Substitutions in a nanobody directed at a Pediococcus claussenii acetyltransferase

A phenylalanine projects from a helix of the target, an acetyltransferase family protein from Pediococcus claussenii, into a site that also includes a threonine-rich loop and strands bearing charged side chains. The binder is a nanobody (VHH). All structures and outcomes described here are model-based predictions, and none has been tested experimentally.

Target sequence: MEKQTILAEKQIIKTKRLLLRPVRLDDAKDMYEYTSNPDVVRYTTMTTATSVKQTYDGIAEFFIANPVGKWGIESLAEERLIGTIDLRLDSNNNAAEIGYALNEKFWGNGFMPEAASVVLKLGFEELKLHRIYAVHDIDNPNSGRVMKKIGMQKEGVLREAAYIKNRYINHCVHSILSTEYFGKNV

Starting binder sequence: QVQLQESGGGLVQAGGSLRLSCAASGRIYSGFIIGWFRQAPGKEREFVAAIRWGDGSTNYADSVKGRFTISRDNAKNTVYLQMNSLKPEDTAVYYCAALDGFSGHVRYRYWGQGTQVTVSS

Co-folded model of the target and the binder:
């Protein structure tokens, strides 16, 4: 079965505290809450949102128009969207890049490691990926901690690898191999 | 998926002009940022200019401000880089790249194959 088909079938993933599901238009206010927060978007390519309408249009154009491999993170307790996570296939290398954003109000509670762990499970167990990786701004204090908690290893730093928001950014790369996910036997 | 194809490179004398094109196939969202990068032999790849697809807002490297203009044509799904007052130090392979602007990622996902620009003195 093609990896794209498997991703399309796995639009709903439930964890202990979270529901990973397609982003909907009625998520706009919840998404705006964190995309309008400079502390959340500072270390990403996201532009700080300036209106709920801008966010609403973005949901239609980015999330709904091409939903495969993209999940909204809904808190089961709060019954609302608190972030997003996605898995970008790198099919030529049997690999994928994981990316995410989380509302600052929910940082420090293990929510992103919880969400990322089930995405890794999907990637290794169902997509049969060899490698999953993440690239972050080295100045982002939270990214390395999340990656370590889900079992990724730091590979290195790509110095001044991108120019974003009027500055050069050092990319920190973390990855996990299928042999590491399944244990020490390979 | 988005595929990018550059064209318009070539040889030009210093002080001359060229226009590069980046044709996109696939869906380009209003939040996408499409940019130009360049890499001279033996040098690191560097940012040149970028445009946000939806509102047309632009950003330029200091080294090209006032000489280069980035623009878009929504009907042709194409981004242009008008390069005026070219200097020998503008000699490089020019790459088009795109990012979605809505995810937590930090790197440009889609890249073209590049087009050579050579500025002779």
């Amino acid at each position: 079965m093609e990896k794209q088909t498997i991703l399309a079938e796995k639009q709903i993933i439930k964890t202990k505290r979270l529901l990973l599901r397609p982003v909907r238009l009625d998520d706009a206010k919840d998404m705006y809450e964190y995309t309008s927060n400079p502390d959340v978007v500072r270390y990403t390519t996201m532009t700080t949102a300036t209106s709920v309408k801008q966010t609403y249009d973005g949901i239609a154009e980015f999330f709904i128009a091409n939903p495969v491999g993209k999940w909204g993170i809904e808190s089961l307790a709060e019954e609302r969207l608190i972030g997003t996570i996605d898995l970008r296939l790198d099919s030529n290398n049997n690999a994928a890049e994981i990316g995410y954003a989380l509302n600052e109000k929910f940082w420090g509670n293990g929510f992103m490691p919880e969400a990322a762990s089930v995405v890794l499970k999907l990637g290794f167990e169902e997509l049969k990926l060899h490698r999953i990786y993440a690239v972050h701004d080295i100045d982002n204090p939270n990214s390395g901690r999340v990656m370590k908690k889900i079992g990724m290893q730091k590979e290195g730093v790509l110095r001044e690898a991108a120019y974003i928001k009027n500055r050069y950014i050092n990319h920190c790369v973390h990855s996990i191999l299928s042999t590491e996910y399944f244990g020490k036997n390979v | 998926q988005v595929q990018l194809q550059e064209s318009g490179g070539g040889l030009v004398q210093a002080g001359g002009s060229l226009r590069l094109s980046c044709a996109a196939s696939g869906r380009i969202y209003s939040g996408f940022i499409i940019g130009w990068f360049r890499q001279a032999p033996g040098k690191e790849r560097e940012f040149v200019a970028a445009i946000r697809w939806g509102d047309g807002s632009t950003n330029y490297a200091d080294s090209v401000k006032g000489r280069f203009t980035i623009s878009r044509d929504n009907a042709k799904n194409t981004v242009y880089l008008q390069m005026n007052s070219l200097k020998p130090e503008d000699t490089a392979v020019y790459y088009c790249a795109a990012l979605d602007g809505f995810s937590g990622h930090v790197r440009y996902r889609y890249w073209g194959q590049g087009t050579q620009v050579t500025v002779s003195s």

Numbering runs sequentially along each chain and follows no antibody scheme. Target residues are always labeled as such, and all others belong to the binder. Each trial modifies the baseline, the best design so far, and is compared with it.

In trial 1, when p.Tyr29Asn and p.Gly101Ser are modeled, the complex is stabilized, and both enter the baseline. In CDR1, Asn29 only grazes target Glu61 and Phe62, against which the tyrosine lay. In CDR3, Ser101 settles against target Thr45, where glycine made little contact, and Val106 reaches target Thr44. A closer fit to this loop may explain the gain, although neither substitution is tested alone.

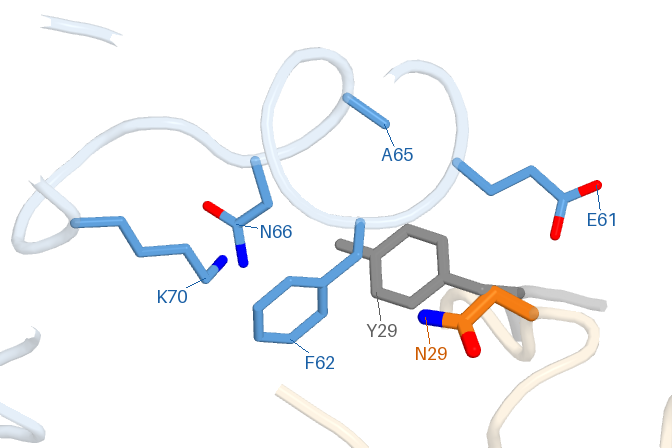
Position 29 (p.Tyr29Asn) is shown near target Glu61 and Phe62, with the old side chain gray, the new one orange and target residues blue. Dashes in these pictures mark polar contacts in a single prediction; the text follows the consensus of the predictions, so the two can differ.

In trial 2, introducing p.Phe102Trp increases predicted affinity, and the substitution is kept. Trp102 retains the phenylalanine's contacts with target Gly58 and Phe62 and extends to target Gln54. A glycine leaves room on a helix surface, which the larger indole probably covers more fully in this background.

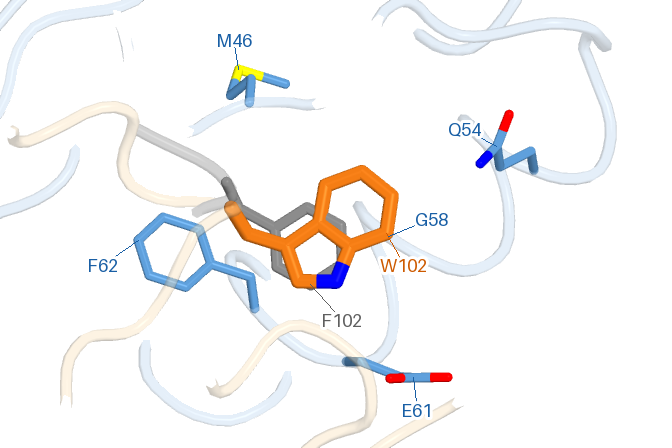
The p.Phe102Trp substitution is shown with target Gln54, Gly58 and Phe62.

In trial 3, the binder bearing p.Asp100Glu and p.Val106Leu is predicted to bind less well than the baseline, which stands. Glu100 touches target Phe62 as aspartate did. Leu106 reaches target Asp137 but loses valine's contacts with target Val135, Ile164 and Ile169, along with the backbone hydrogen bond to target His171. This suggests that the compact valine fits these strands better.

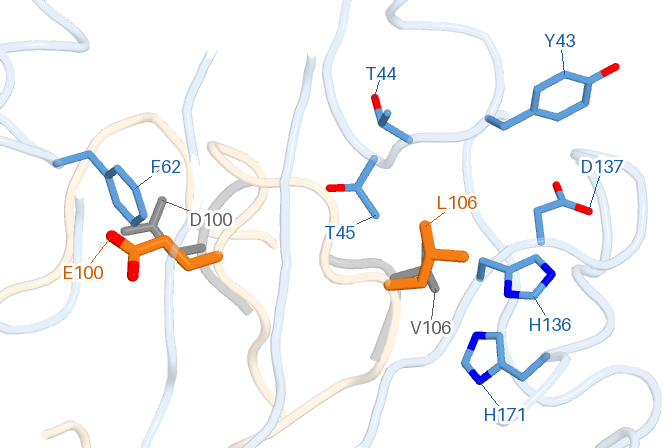
Substitutions p.Val106Leu and p.Asp100Glu appear with target Phe62, His136, Asp137 and His171.

In trial 4, modeling p.His105Asp with p.Val106Leu destabilizes the complex, and the pair is dropped. His105 formed hydrogen bonds with target Asp86 and Glu97, whereas Asp105 here only brings a like charge near the latter. Leu106 again loses target Val135 and Ile164. Repulsion, poorer packing or both could be responsible.

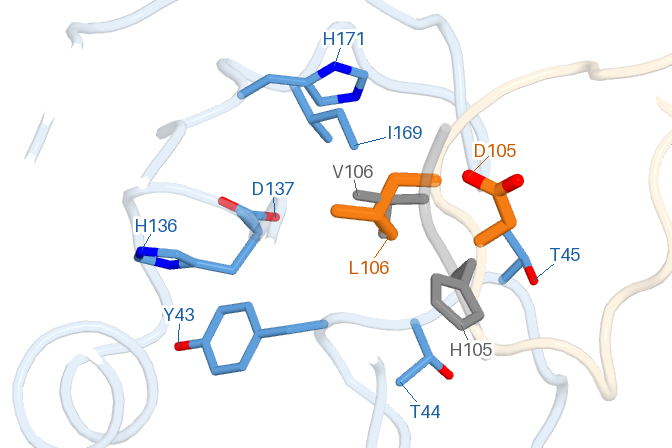
Substitutions p.Val106Leu and p.His105Asp appear with target Thr45, His136, Ile169 and His171.

In trial 5, introducing p.Ser101Lys and p.Gly104Met greatly decreases predicted affinity, and neither is kept. In the baseline, both positions hydrogen-bond through their backbones to target Thr45. The variant cannot be placed reliably on the target, so crowding by the long side chains is only a conjecture.

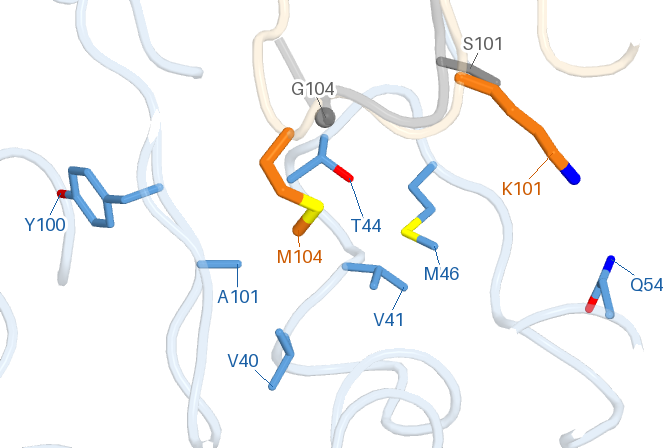
Target Thr44, Met46 and Tyr100 are drawn with p.Gly104Met and p.Ser101Lys.

In trial 6, the binder bearing p.Ser30Ile, p.Arg52Tyr and p.Gly104Ser is expected to bind more weakly than the baseline and is set aside. Ile30 gives up serine's hydrogen bonding to target Glu61 and rests on target Gly58. Position 52 trades a hydrogen bond with target Thr47 for one with the backbone of target Lys165, and position 104 switches from target Thr45 to target Tyr100. The new bonds apparently do not repay the loosened hold on the loop and helix.

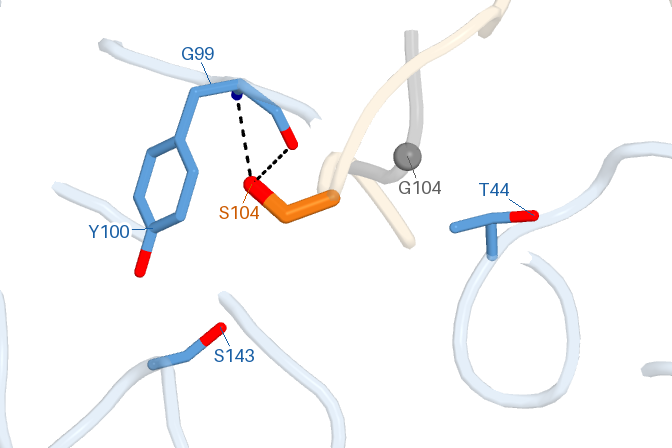
The p.Gly104Ser substitution is shown near target Thr44, Gly99 and Tyr100, with the old binder laid onto the new pose.

In trial 7, when p.Ser30Thr and p.Arg107Gly are modeled, the complex is strongly destabilized, and the baseline stands. Ser30 hydrogen-bonded to target Glu61, while Arg107 formed a salt bridge with target Glu97 and lay against target His171. Glycine cannot replace that side chain, a plausible cause, but the variant has no dependable pose to inspect.

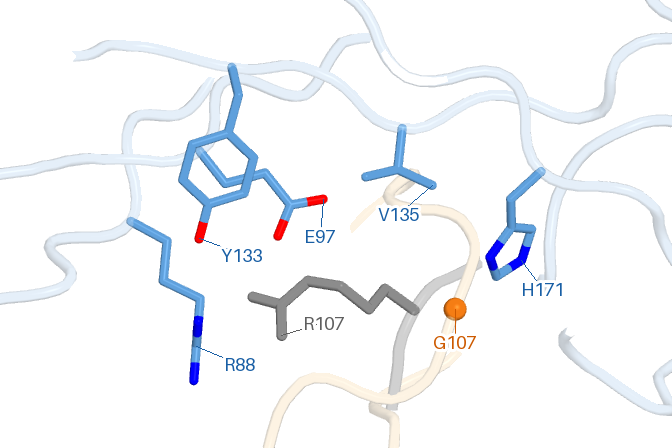
The p.Arg107Gly substitution is shown with target Arg88, Glu97 and His171.

In trial 8, introducing p.Arg27His, p.Gly104Leu and p.His105Asp increases predicted affinity, and all three are carried forward. His27 just brushes target Asn66, where arginine had no steady partner. Leu104 loses glycine's backbone bond to target Thr45 but nestles among target Thr44, Met46, Tyr100 and Ala101. Asp105 remains near target Glu97, yet unlike in trial 4 it forms a salt bridge with target Arg88 and pairs with the backbone of target Thr45. Its value may therefore depend on its neighbors, although the credit cannot be divided.

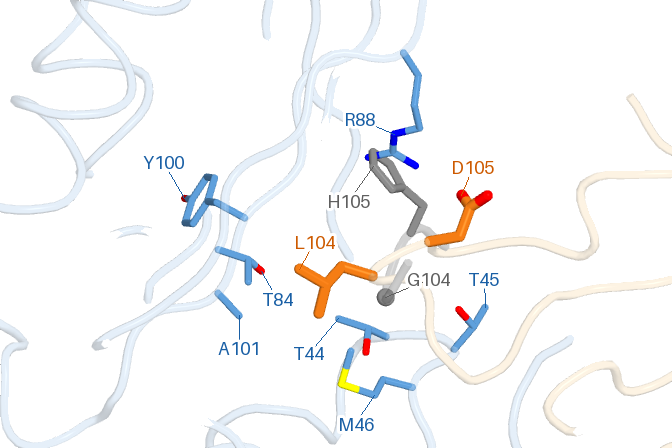
Target Thr44, Thr45, Met46 and Arg88 are drawn with p.His105Asp and p.Gly104Leu.

In trial 9, the binder bearing p.Ser101Gly, p.Trp102Phe and p.Leu104Gly is predicted to bind about as well as the baseline, which is retained. Gly101 preserves the backbone bond to target Thr47, but Phe102 loses target Gln54 and Gly104 gives up most of leucine's packing. The contacts do not explain why these losses cost so little.

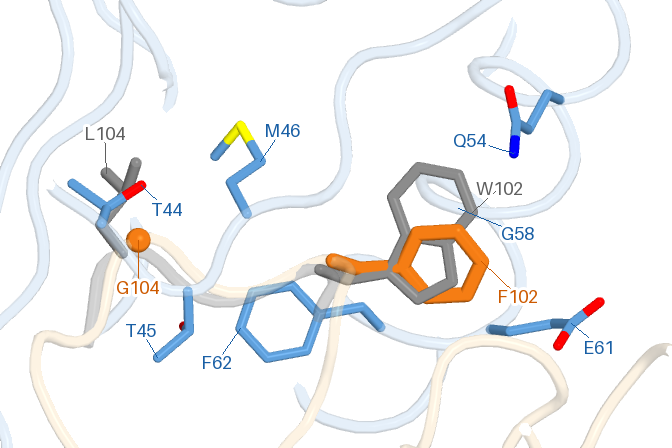
Substitutions p.Trp102Phe and p.Leu104Gly appear with target Met46, Gln54, Gly58 and Phe62.

In trial 10, modeling p.Trp102Leu with p.Ser103Tyr severely destabilizes the complex, and both are discarded. Trp102 covered the target helix, while Ser103 hydrogen-bonded to target Thr45 and Met46 and touched target Phe62. No trustworthy pose emerges, but leucine offers less surface than an indole, and tyrosine may be too large for serine's place.

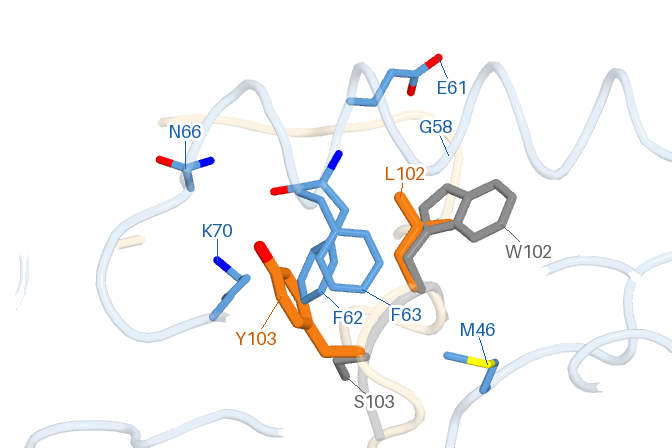
Substitutions p.Ser103Tyr and p.Trp102Leu appear near target Met46, Gly58 and Phe62, with the variant laid onto the earlier design's pose.

In trial 11, introducing p.Ser101Gly and p.Asp105Arg sharply decreases predicted affinity, and the baseline is unchanged. Arg105 gains salt bridges with target Asp86 and Glu97 but faces the like charge of target Arg88, aspartate's former partner. The backbone bond at position 101 moves from target Thr47 to target Thr45, and Ser103 loses its bonds to that loop. Because Gly101 was tolerated in trial 9, the arginine is the likelier cause.

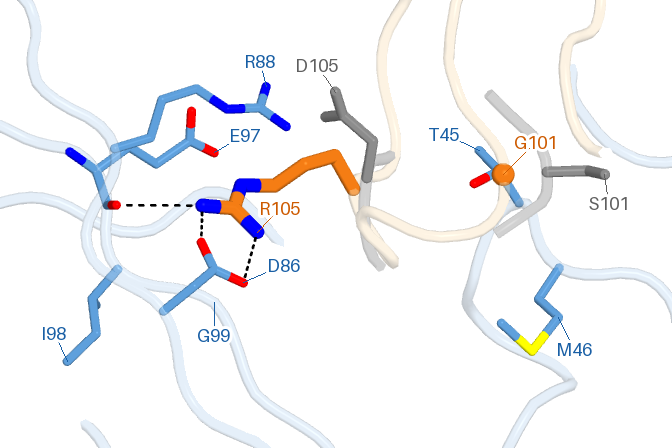
Target Thr45, Asp86, Arg88 and Glu97 are drawn with p.Asp105Arg and p.Ser101Gly.

In trial 12, the binder bearing p.Asn29Tyr and p.Arg52His is predicted to bind better than the baseline and replaces it. Tyr29 lies against target Glu61 as asparagine did, and His52 gives up arginine's hydrogen bond to target Thr47. These local changes do not explain the gain, which may come from a wider adjustment. His27 takes over from Ser30 in bonding to target Glu61, and in the new baseline Trp102 sits among target Met31, Thr35, Met46, Thr55, Gly58, Phe62 and Phe63.

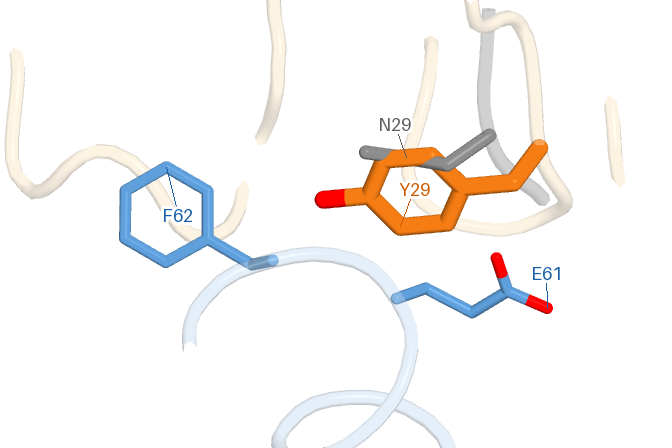
The p.Asn29Tyr substitution is shown with target Glu61 and Phe62.

In trial 13, when p.His27Arg, p.Asp100Glu and p.Trp102Phe are modeled, the complex is strongly destabilized, and none is adopted. Arg27 replaces histidine's hydrogen bonds and packing at target Glu61 with a salt bridge, and Glu100 still touches target Phe62. Phe102 falls short of target Met31, Thr35, Met46 and Phe63, so an underfilled hydrophobic pocket may contribute.

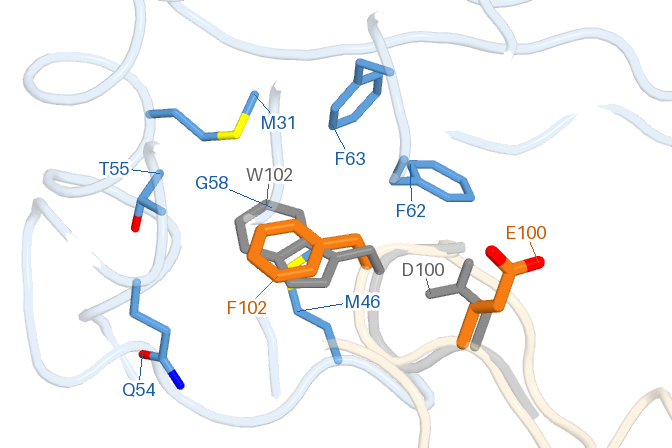
Substitutions p.Trp102Phe and p.Asp100Glu appear with target Met31, Met46, Phe62 and Phe63.

In trial 14, introducing p.His52Arg, p.Trp102Phe and p.Leu104Gly decreases predicted affinity, and the baseline stands. Arg52 recovers its hydrogen bond to target Thr47. Phe102 stays in the pocket and reaches target Ile59 but loses target Thr35, Met46 and Thr55, while Gly104 only skims target Met46, on which leucine rested. The lost nonpolar contact probably outweighs the restored bond.

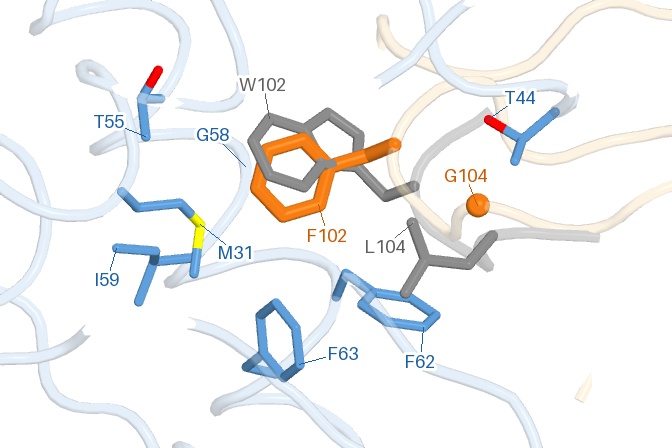
Target Met31, Thr44, Ile59 and Phe62 are drawn with p.Trp102Phe and p.Leu104Gly.

In trial 15, the binder bearing p.Leu104Arg is predicted to bind far more weakly than the baseline and is dropped. Arg104 exchanges leucine's contact with target Met46 for one with target Thr44 and a hydrogen bond to the backbone of target Tyr100. Ser101 also loses its backbone pairing with target Met46. This lone substitution suggests that a long, charged side chain is poorly accommodated where leucine or glycine fits.

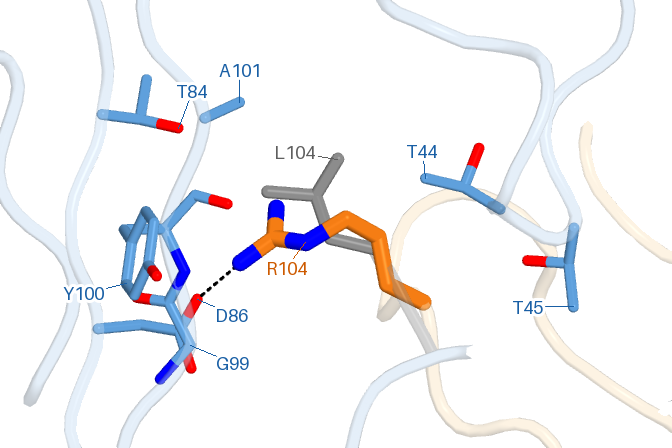
The p.Leu104Arg substitution is shown with target Thr44, Asp86 and Tyr100.

In trial 16, modeling p.Ser103Val destabilizes the complex, so serine stays. Val103 keeps the contact with target Phe62 and the backbone bond to target Arg88, but Ser101 loses its pairing with target Met46 and Trp102 loses target Thr35. The branched side chain may nudge neighboring CDR3 residues out of place.

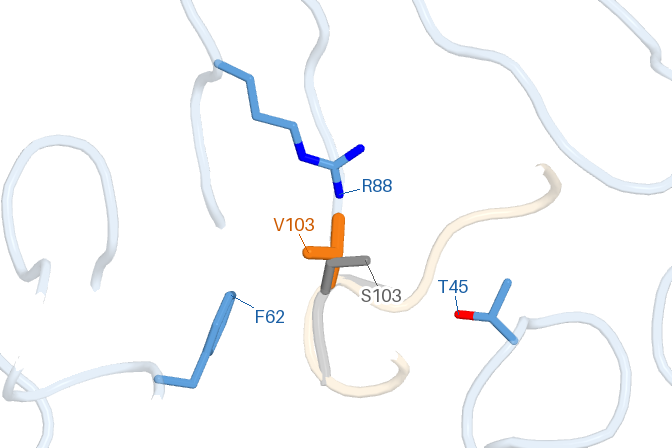
The p.Ser103Val substitution is shown with target Thr45, Phe62 and Arg88.

In trial 17, introducing p.His27Phe, p.Ser101Arg and p.Arg107Gly greatly decreases predicted affinity, and all are discarded. Phe27 touches target Ala65 but cannot reproduce histidine's hydrogen bonding to target Glu61. Arg101 loses serine's backbone bonds to target Thr45 and Met46, and Gly107 removes the salt bridge with target Glu97. Any of these losses could matter, and the last echoes trial 7.

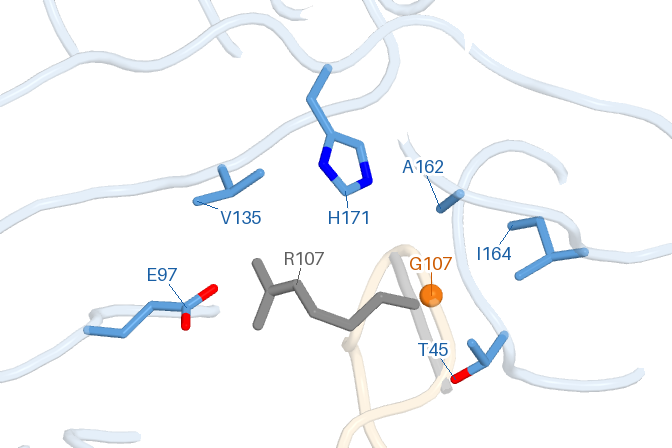
Target Glu97, Val135, Ile164 and His171 are drawn with p.Arg107Gly.

In trial 18, the binder bearing p.Tyr29Phe and p.Asn59Ser is expected to bind much less well than the baseline, which is retained. Phe29 still lies against target Glu61, but His27 loses its hydrogen bonds to that residue. In CDR2, the shorter Ser59 loses asparagine's hydrogen bond to target Asn166. These polar contacts may matter more than such conservative changes suggest, although their effects are not separated.

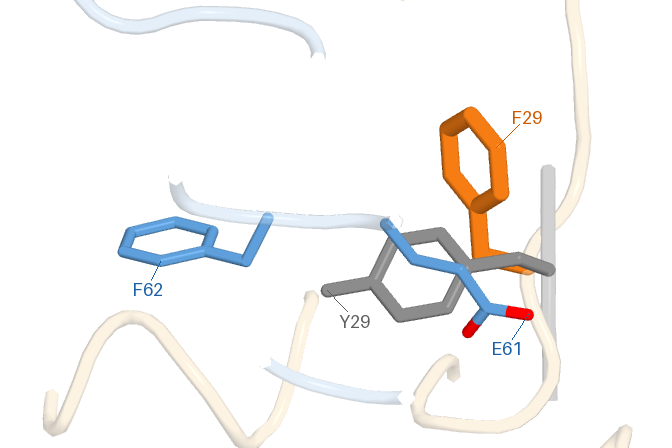
The p.Tyr29Phe substitution is shown with target Glu61 and Phe62.

The best design overall comes from trial 12. It differs from the start by p.Arg27His, p.Arg52His, p.Gly101Ser, p.Phe102Trp, p.Gly104Leu and p.His105Asp, with Tyr29 restored. It is predicted to bind far better than the starting binder, and its interface is modeled with confidence.

Final binder sequence: QVQLQESGGGLVQAGGSLRLSCAASGHIYSGFIIGWFRQAPGKEREFVAAIHWGDGSTNYADSVKGRFTISRDNAKNTVYLQMNSLKPEDTAVYYCAALDSWSLDVRYRYWGQGTQVTVSS

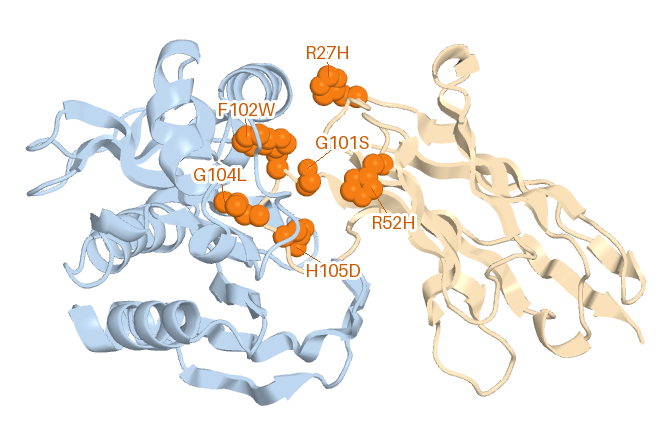
The whole final complex is shown with the target pale blue, the binder pale orange and side chains that differ from the start as orange spheres.

The predictions favor an interface carried mainly by CDR3. They prefer a large aromatic at position 102, best supplied by tryptophan, in the pocket beside target Phe62. Small residues at 101 and 103 appear to let the backbone lie along the loop around target Thr45, and leucine suits 104, although glycine can be tolerated. Aspartate at 105 is favored when it can pair with target Arg88, together with a compact valine at 106 against target Val135 and His171 and an arginine at 107 facing target Glu97. Around this core, His27 and Tyr29 meet target Glu61, Asn59 bonds to target Asn166, and framework Phe37 and Phe47 rest on target Tyr163.

Single substitutions argue directly against arginine at 104 and valine at 103. With less certainty, because the changes came in combination, the predictions also disfavor long basic residues at 101 or 105, leucine at 102 or 106, tyrosine at 103, glutamate at 100, glycine at 107, and loss of the hydrogen bonds made by His27 and Asn59.